Student: What is the target, and where does the binder sit?

Tutor: It is a CENP-V/GFA domain-containing protein from Sphingomonadaceae, possibly just one domain of it. The site consists mostly of strands and loops.

Student: Here is the target sequence: MMLAGGCHCGAIRYEVASLPDRHSLCHCSDCRRSAGAPFVAWAIFPEADVTILAGTPKVRASSEHGRRHFCPDCGTGLFYTSAAIFPGLIDVQTATLDDPDAVPAPSAHIQVAERIGWIRDAHHLPEFERYPGPED

And here is the starting minibinder, 73 residues long: GHHHHHGSAEEEEEEREERDKRQKPELYPLLDDMIKKGINVEMAKRLRETLKTAKGNDIDNIFYQVRYLEEQQ

This is the structural model for those sequences.
Amino acid sequence: MMLAGGCHCGAIRYEVASLPDRHSLCHCSDCRRSAGAPFVAWAIFPEADVTILAGTPKVRASSEHGRRHFCPDCGTGLFYTSAAIFPGLIDVQTATLDDPDAVPAPSAHIQVAERIGWIRDAHHLPEFERYPGPED
Amino acid sequence: GHHHHHGSAEEEEEEREERDKRQKPELYPLLDDMIKKGINVEMAKRLRETLKTAKGNDIDNIFYQVRYLEEQQ
Repeated sequence: MMLAGGCHCGAIRYEVASLPDRHSLCHCSDCRRSAGAPFVAWAIFPEADVTILAGTPKVRASSEHGRRHFCPDCGTGLFYTSAAIFPGLIDVQTATLDDPDAVPAPSAHIQVAERIGWIRDAHHLPEFERYPGPED
Repeated sequence: GHHHHHGSAEEEEEEREERDKRQKPELYPLLDDMIKKGINVEMAKRLRETLKTAKGNDIDNIFYQVRYLEEQQ
């Protein structure tokens, strides 16, 4: 089984040779600020199963043990690693997969203590296939 | 750097430190219980050592890993 993904500009491409062990929606403030998004979807894989096919992510130490990997050209966040806490594993932002629906759906929201309040009920908002339009 | 007497930045750092002080003591019993029960003992010992100096998101990640390892038994 082979999944593919990459950054927004295409400079970094990767592939994943397995399905994830864990898939979660993280609401922590560090993830929100790092991605500029209300939460981030993460799936954990064995690091050996993820291969960088093109480009070289830049790595930022976000904490003593946390490492955020991103495209230095376009800023897209891609991976999170922590050798001390998650040895041999890599967390992938599943929104950067070419087909995010090819992985099993997330099983949990995590870090909801820091969740943006209006996200809790966002699934109740009106839905439009494209954009809301004026009504004559 | 010195701390400024700007209330919001200093208040945020104090709140983060208080959160860490509350969260870390909750993890030690969980890790010690894993070791006692023989569940993922070497990983539990590694996480326990890492926890001694862990702050912020590293504490959160240790919680997440502990809960996951408990579910694997």

How do they meet?

Tutor: The binder's third helix runs across the target's Ser63, His65, Tyr80, Ile85, Phe86, Arg22 and Asp21, while its second helix rests against the target's His65, Ile85 and Pro87. All structures and binding effects discussed here are computed, not measured.

Student: Each round starts from the best design so far, the parent. What comes of changing the binder's Pro25 to Ala?

Tutor: Predicted affinity rises, and this becomes the parent. Neither residue has a lasting target contact, and the binder's Asp58 loses a hydrogen bond to the backbone of target Glu64, so contacts don't explain the gain. Alanine may simply suit the first helix better.

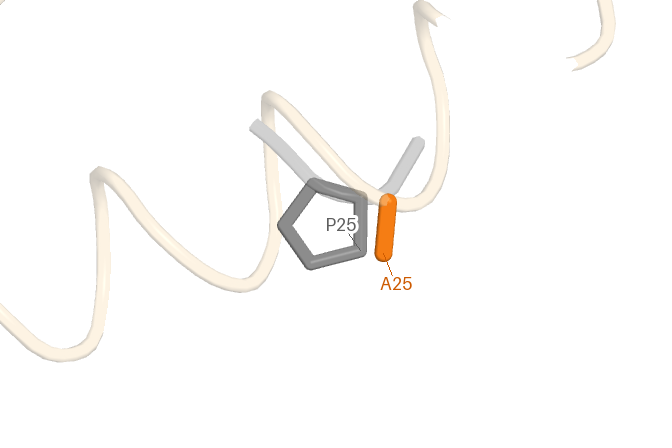
Pro25 to Ala, with the old side chain gray and the new one orange; target residues, otherwise blue, are too distant to appear. These views use one predicted model apiece and draw its polar contacts as dashes; the discussion ignores those that don't recur across predictions.

Student: What about Arg46 to Lys, Asp58 to Pro, Gln65 to Thr and Tyr68 to Gly?

Tutor: That ranks far worse, and no reliable bound arrangement emerges. In the parent, Asp58, Gln65 and Tyr68 hydrogen-bond to the target's Ser63, Arg22 and Asp21, respectively. Removing those side chains while putting proline and glycine into the third helix plausibly undermines the binding face.

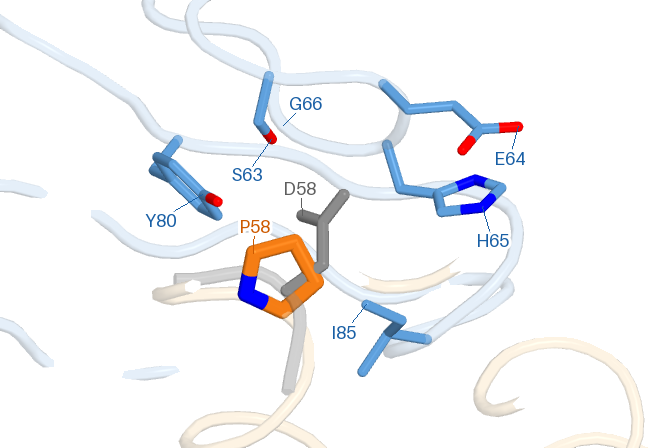
Asp58 to Pro, overlaid on the parent's pose, near target Ser63, Glu64 and His65.

Student: And Arg46 to Ser with Asn61 to Asp?

Tutor: The pair scores above the parent and is carried forward. Arg46 lies against target Pro87, whereas Ser46 only grazes target Ala84. Asp61 keeps asparagine's hydrogen bond to target Tyr80 and its contacts with target Ile85 and Phe86, and adds packing against that tyrosine. A carboxylate may accept the hydroxyl's hydrogen bond better, but neither replacement is tested alone.

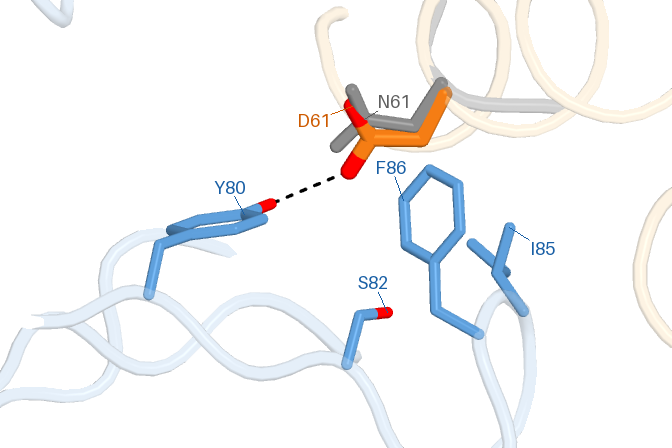
Asn61 to Asp beside target Tyr80, Ile85 and Phe86.

Student: How do His5 to Gly, Glu42 to Lys, Asp61 to His and Tyr68 to Trp fare?

Tutor: Predicted affinity falls. Binder positions 5 and 42 make no stable target contact. His61 retains aspartate's partners but lacks its negative charge, Trp68 gives up the hydrogen bond to target Asp21, and Asp58 loses the bond to target Glu64's backbone that the parent has regained. This round cannot separate those effects.

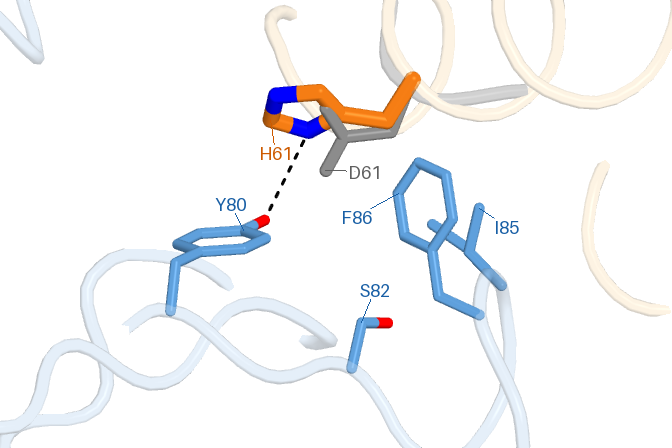
Asp61 to His beside target Tyr80, Ile85 and Phe86.

Student: What happens with Asp60 to Thr and Asp61 to Tyr?

Tutor: The calculation strongly disfavors them. Thr60 still touches target Gln111. Tyr61 keeps the packing but loses the hydrogen bond to target Tyr80, and the binder's Gln65 loses its bond to target Arg22. The ring may be too bulky here.

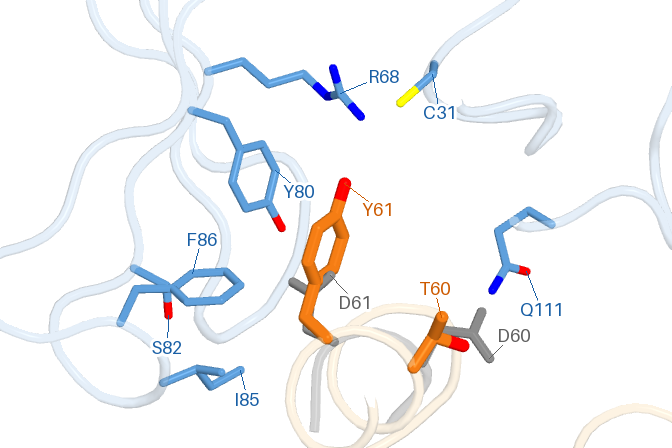
Asp61 to Tyr and Asp60 to Thr, with target Tyr80, Phe86 and Gln111.

Student: And Tyr68 to Trp alone?

Tutor: It ranks about level with the parent, which stays. Both rings lie against target Arg22, and tryptophan trades the hydrogen bond to target Asp21 for packing, apparently an even exchange. This suggests that the earlier loss involving Trp68 comes from its companions, perhaps His61.

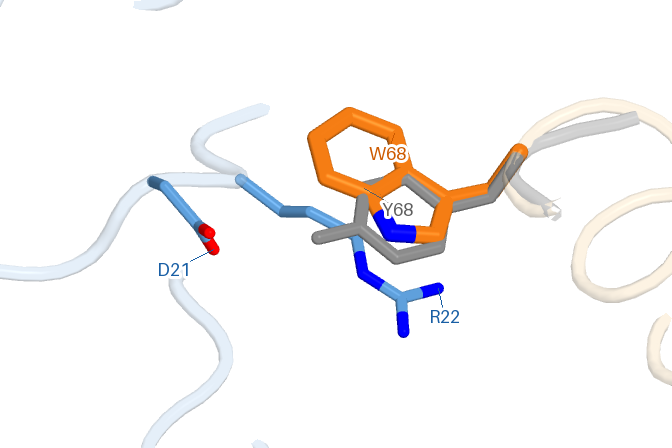
Tyr68 to Trp next to target Asp21 and Arg22.

Student: Suppose Tyr68 to Trp comes with Thr50 to Val, Glu70 to Arg and Gln72 to Asn?

Tutor: Predicted affinity is higher, and all four enter the parent. On the second helix, Val50 keeps threonine's contact with target His65 and also reaches target Ile85. A methyl in place of a hydroxyl should suit that nonpolar neighbor. Binder positions 70 and 72 have no persistent target contact and Trp68 alone is neutral, so valine is the likeliest contributor, though it isn't isolated.

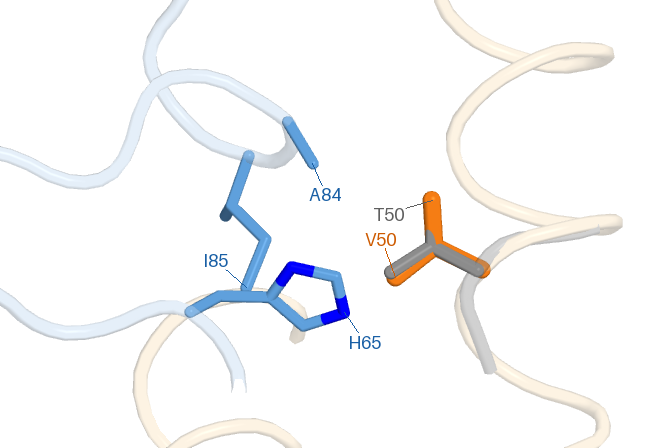
Thr50 to Val among target His65, Ala84 and Ile85.

Student: What does Val50 to Met do?

Tutor: It scores below the parent. Methionine keeps valine's partners and adds target Ala84, but the binder's Gln65 loses its hydrogen bond to target Arg22. The longer side chain may shift the binder enough to outweigh the extra packing.

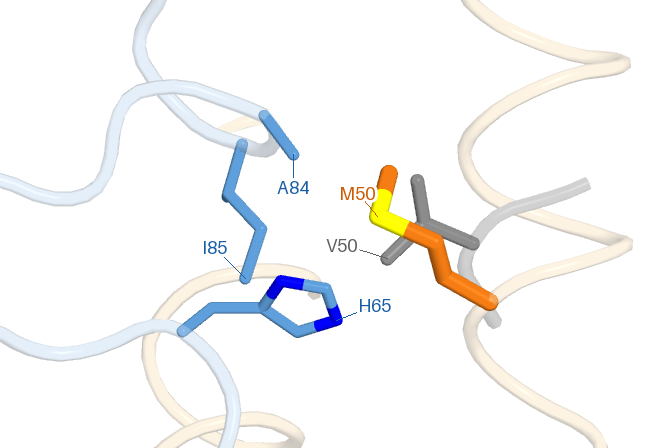
Val50 to Met among target His65, Ala84 and Ile85.

Student: How about Leu47 to Val and Asn57 to Ala?

Tutor: That ranks worse. Leu47 sits against target Ile85, which the shorter valine scarcely reaches, and Ala57 drops a faint contact with target Asp30. Looser hydrophobic packing is a reasonable explanation, although either replacement could contribute.

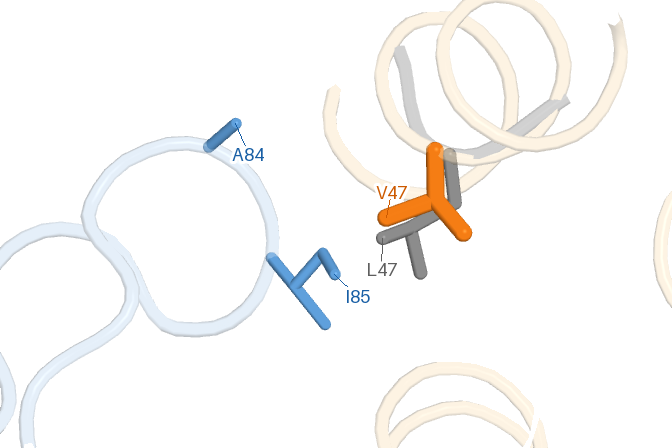
Leu47 to Val near target Ala84 and Ile85.

Student: And Met43 to Asp, Leu47 to Glu, Asp60 to Ala and Asp61 to Asn?

Tutor: Predicted affinity falls sharply. Asp43 loses methionine's contact with target Pro87, and Glu47 puts a charge against target Ile85, probably at a cost in desolvation. Asn61 still hydrogen-bonds to target Tyr80 but no longer packs against it, while binder position 60 remains marginal. The binder's Gln65 also loses its bond to target Ile85's backbone.

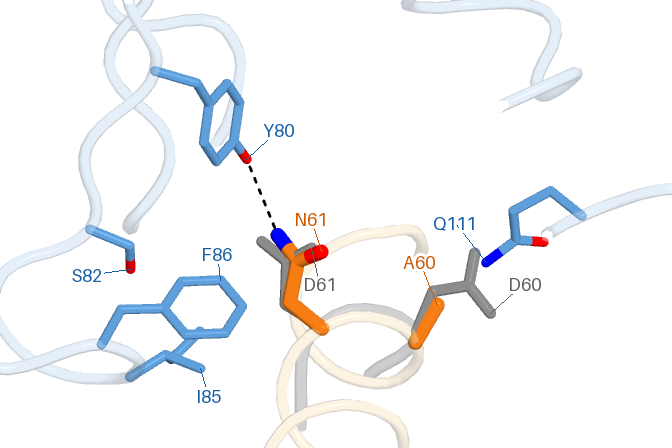
Asp61 to Asn and Asp60 to Ala, with target Tyr80, Ile85 and Gln111.

Student: What of Leu47 to Phe, Asp58 to Glu, Asp61 to Glu and Gln65 to Ser?

Tutor: They score far below the parent. Phe47 and Glu61 keep the old partners, and Glu58 even adds a hydrogen bond to target Gly66's backbone. Ser65, however, loses glutamine's bonds to target Arg22 and the Ile85 backbone, and the binder's Val50 leaves target His65. Serine seems too short, and the longer acids may displace the helix.

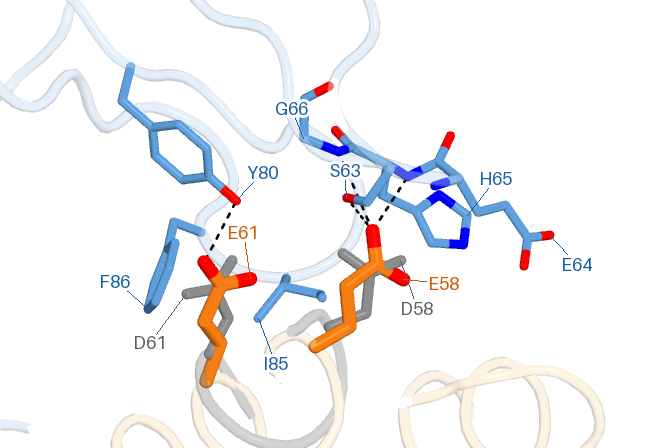
Asp58 to Glu and Asp61 to Glu, with target Ser63, His65, Gly66 and Tyr80.

Student: And Met43 to Ile with Arg67 to Tyr?

Tutor: Predicted affinity is essentially unchanged, so the parent stays. Isoleucine covers target Pro87 as methionine does, suggesting that another nonpolar side chain can serve. Neither residue at binder position 67 steadily engages the target.

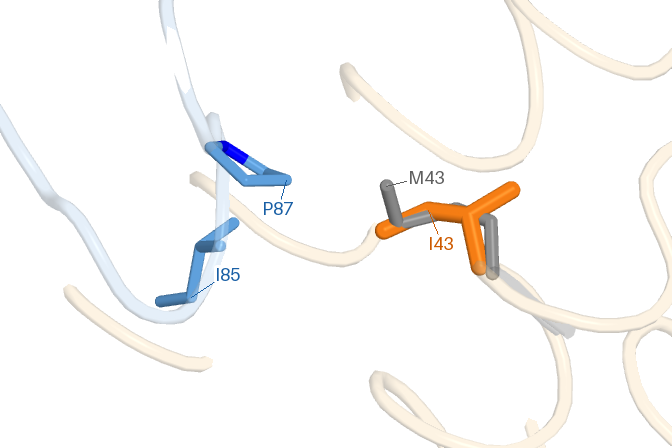
Met43 to Ile beside target Ile85 and Pro87.

Student: What follows from Met43 to Arg, Asn57 to Asp, Asp58 to Glu and Asp60 to Glu?

Tutor: The set is heavily disfavored by the calculation. Arg43 still meets target Pro87, and Glu60 gains a hydrogen bond to target Gln111. But Asp57 brings negative charge near the target's Asp30 and Glu114, which probably repel it. With Glu58 present, the binder's Val50 again parts from target His65.

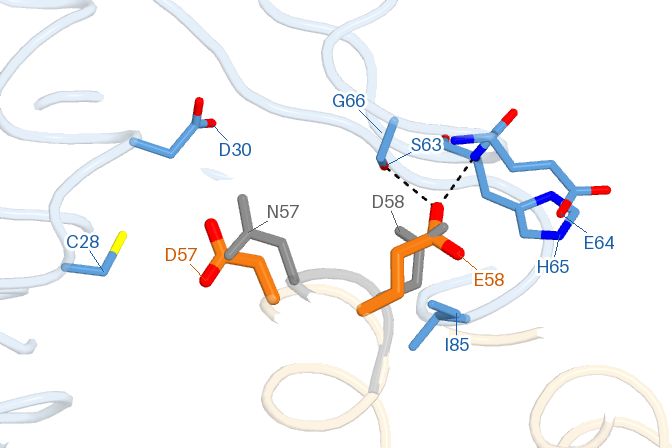
Asp58 to Glu and Asn57 to Asp, near target Asp30, Ser63 and His65.

Student: How do Asn57 to Ser, Asp58 to Tyr, Ile62 to Phe and Trp68 to Arg compare?

Tutor: They rank much worse. Tyr58 bonds to target Ser62's backbone instead of making aspartate's hydrogen bonds to target Ser63, Glu64 and His65. Arg68 leaves the target's Asp21 and Arg22 for its Leu89, perhaps avoiding a like charge, and binder Gln65 loses its bond to that arginine. Ser57 and Phe62 preserve the old contacts, though no single cause is established.

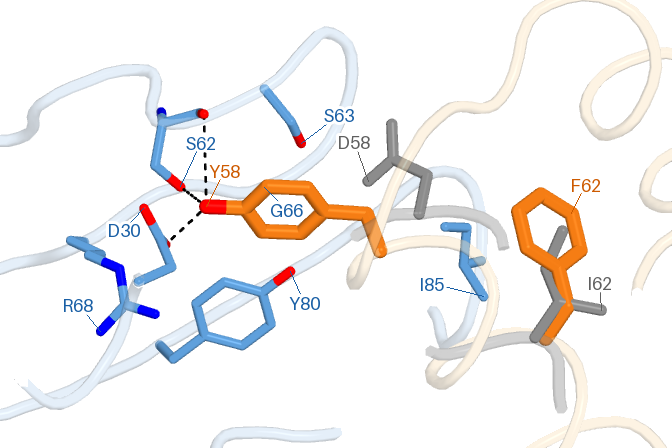
Asp58 to Tyr and Ile62 to Phe, with target Ser62, Ser63 and Ile85.

Student: What about Arg19 to Met and Gln65 to Ala?

Tutor: Predicted affinity is far lower. Ala65 still touches target Phe86, but its methyl cannot hydrogen-bond to target Arg22 or the Ile85 backbone. Binder position 19, in the first helix, has no regular target contact, so the missing amide is the more likely cause.

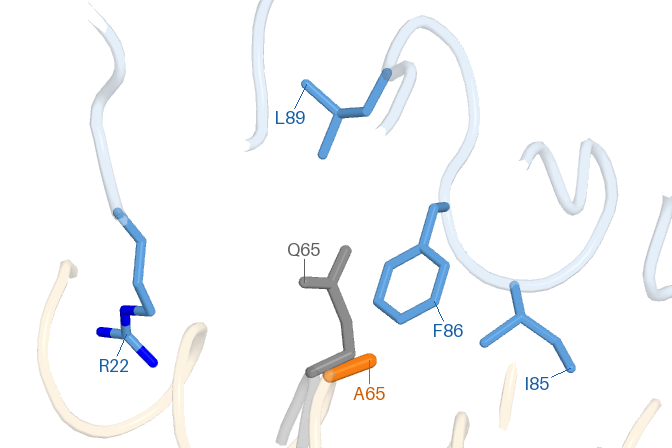
Gln65 to Ala amid target Arg22, Ile85, Phe86 and Leu89.

Student: And Asp58 to Glu, Asp60 to Gln, Tyr64 to Phe and Gln65 to Met?

Tutor: This scores far below the parent. Gln60 gains a hydrogen bond to target Gln111, but Phe64 lacks the hydroxyl that bonds to target Ser24. Met65 nestles against target Ile85, Phe86 and Leu89 without glutamine's hydrogen bonds. Glu58 again accompanies the separation of binder Val50 from target His65. The new contacts apparently cannot repay these losses.

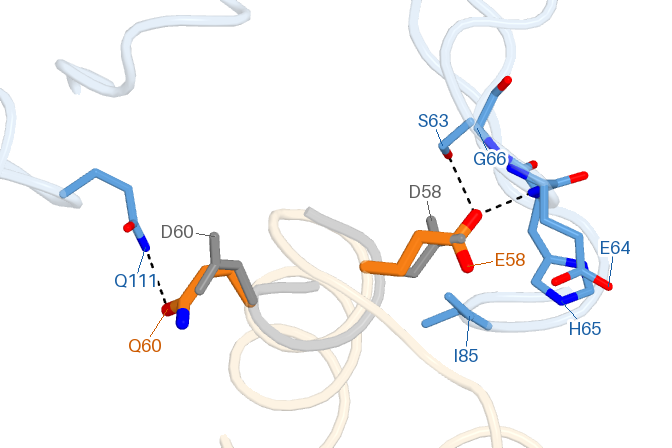
Asp58 to Glu and Asp60 to Gln, with target Ser63, His65 and Gln111.

Student: What happens with Arg19 to Asn, Asp58 to Leu, Gln65 to Asp and Trp68 to Val?

Tutor: Predicted affinity falls steeply, and the binder's placement is too uncertain to read contacts from. Leucine cannot supply Asp58's side-chain hydrogen bonds, aspartate lacks Gln65's donor group, and valine offers less surface than Trp68. Any of these might matter.

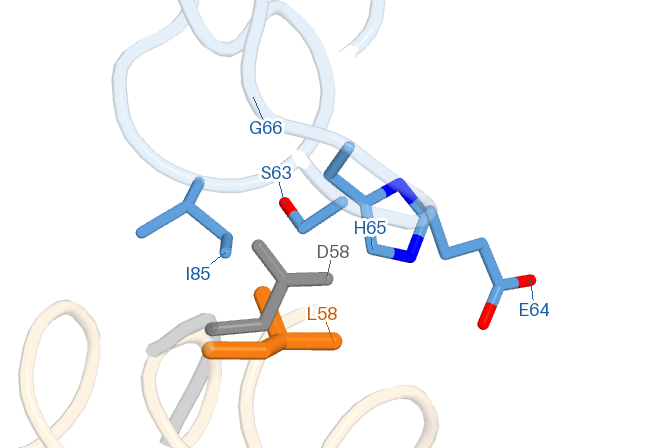
Asp58 to Leu, superimposed on the parent's pose, near target Ser63, Glu64 and His65.

Student: Which design is best overall?

Tutor: The one carrying Pro25 to Ala, Arg46 to Ser, Thr50 to Val, Asn61 to Asp, Tyr68 to Trp, Glu70 to Arg and Gln72 to Asn. It ranks far better than the start, and its interface is modelled with confidence.

Its sequence is: GHHHHHGSAEEEEEEREERDKRQKAELYPLLDDMIKKGINVEMAKSLREVLKTAKGNDIDDIFYQVRWLRENQ

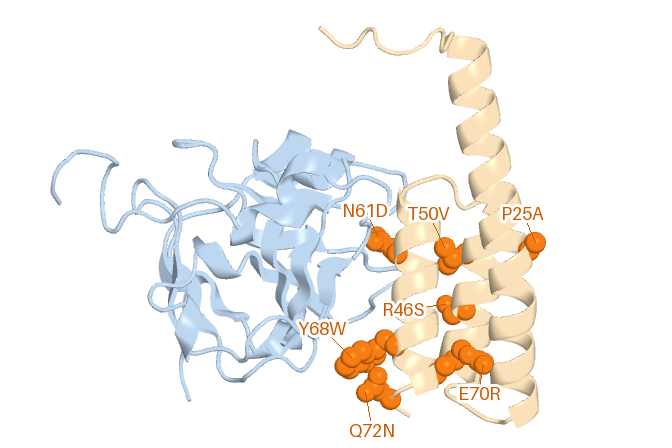
The final complex, with the target pale blue, the binder pale orange and side chains that differ from the start as orange spheres.

Student: So what does this target want from a binder?

Tutor: The predictions favor well-fitted polar side chains along the third helix. The binder's Asp58 hydrogen-bonds to target Ser63 and the adjoining backbone, despite the nearby charge of target Glu64. Its Asp61 bonds to target Tyr80, its Tyr64 to target Ser24, and its Gln65 bridges target Arg22 and the Ile85 backbone. At binder position 68, tyrosine and tryptophan serve about equally against target Arg22.

They also favor nonpolar packing, with the binder's Leu47, Val50 and Ile62 around target Ile85, and methionine or isoleucine at binder position 43 over target Pro87. Size matters, since methionine at binder position 50 touches more yet ranks worse than valine.

The other cautions come from combined replacements and are less certain. On the binder, the predictions disfavor replacing Asp58 or Gln65, putting a ring at 61, shortening or charging Leu47, and placing an acid at 57 beside the target's Asp30 and Glu114.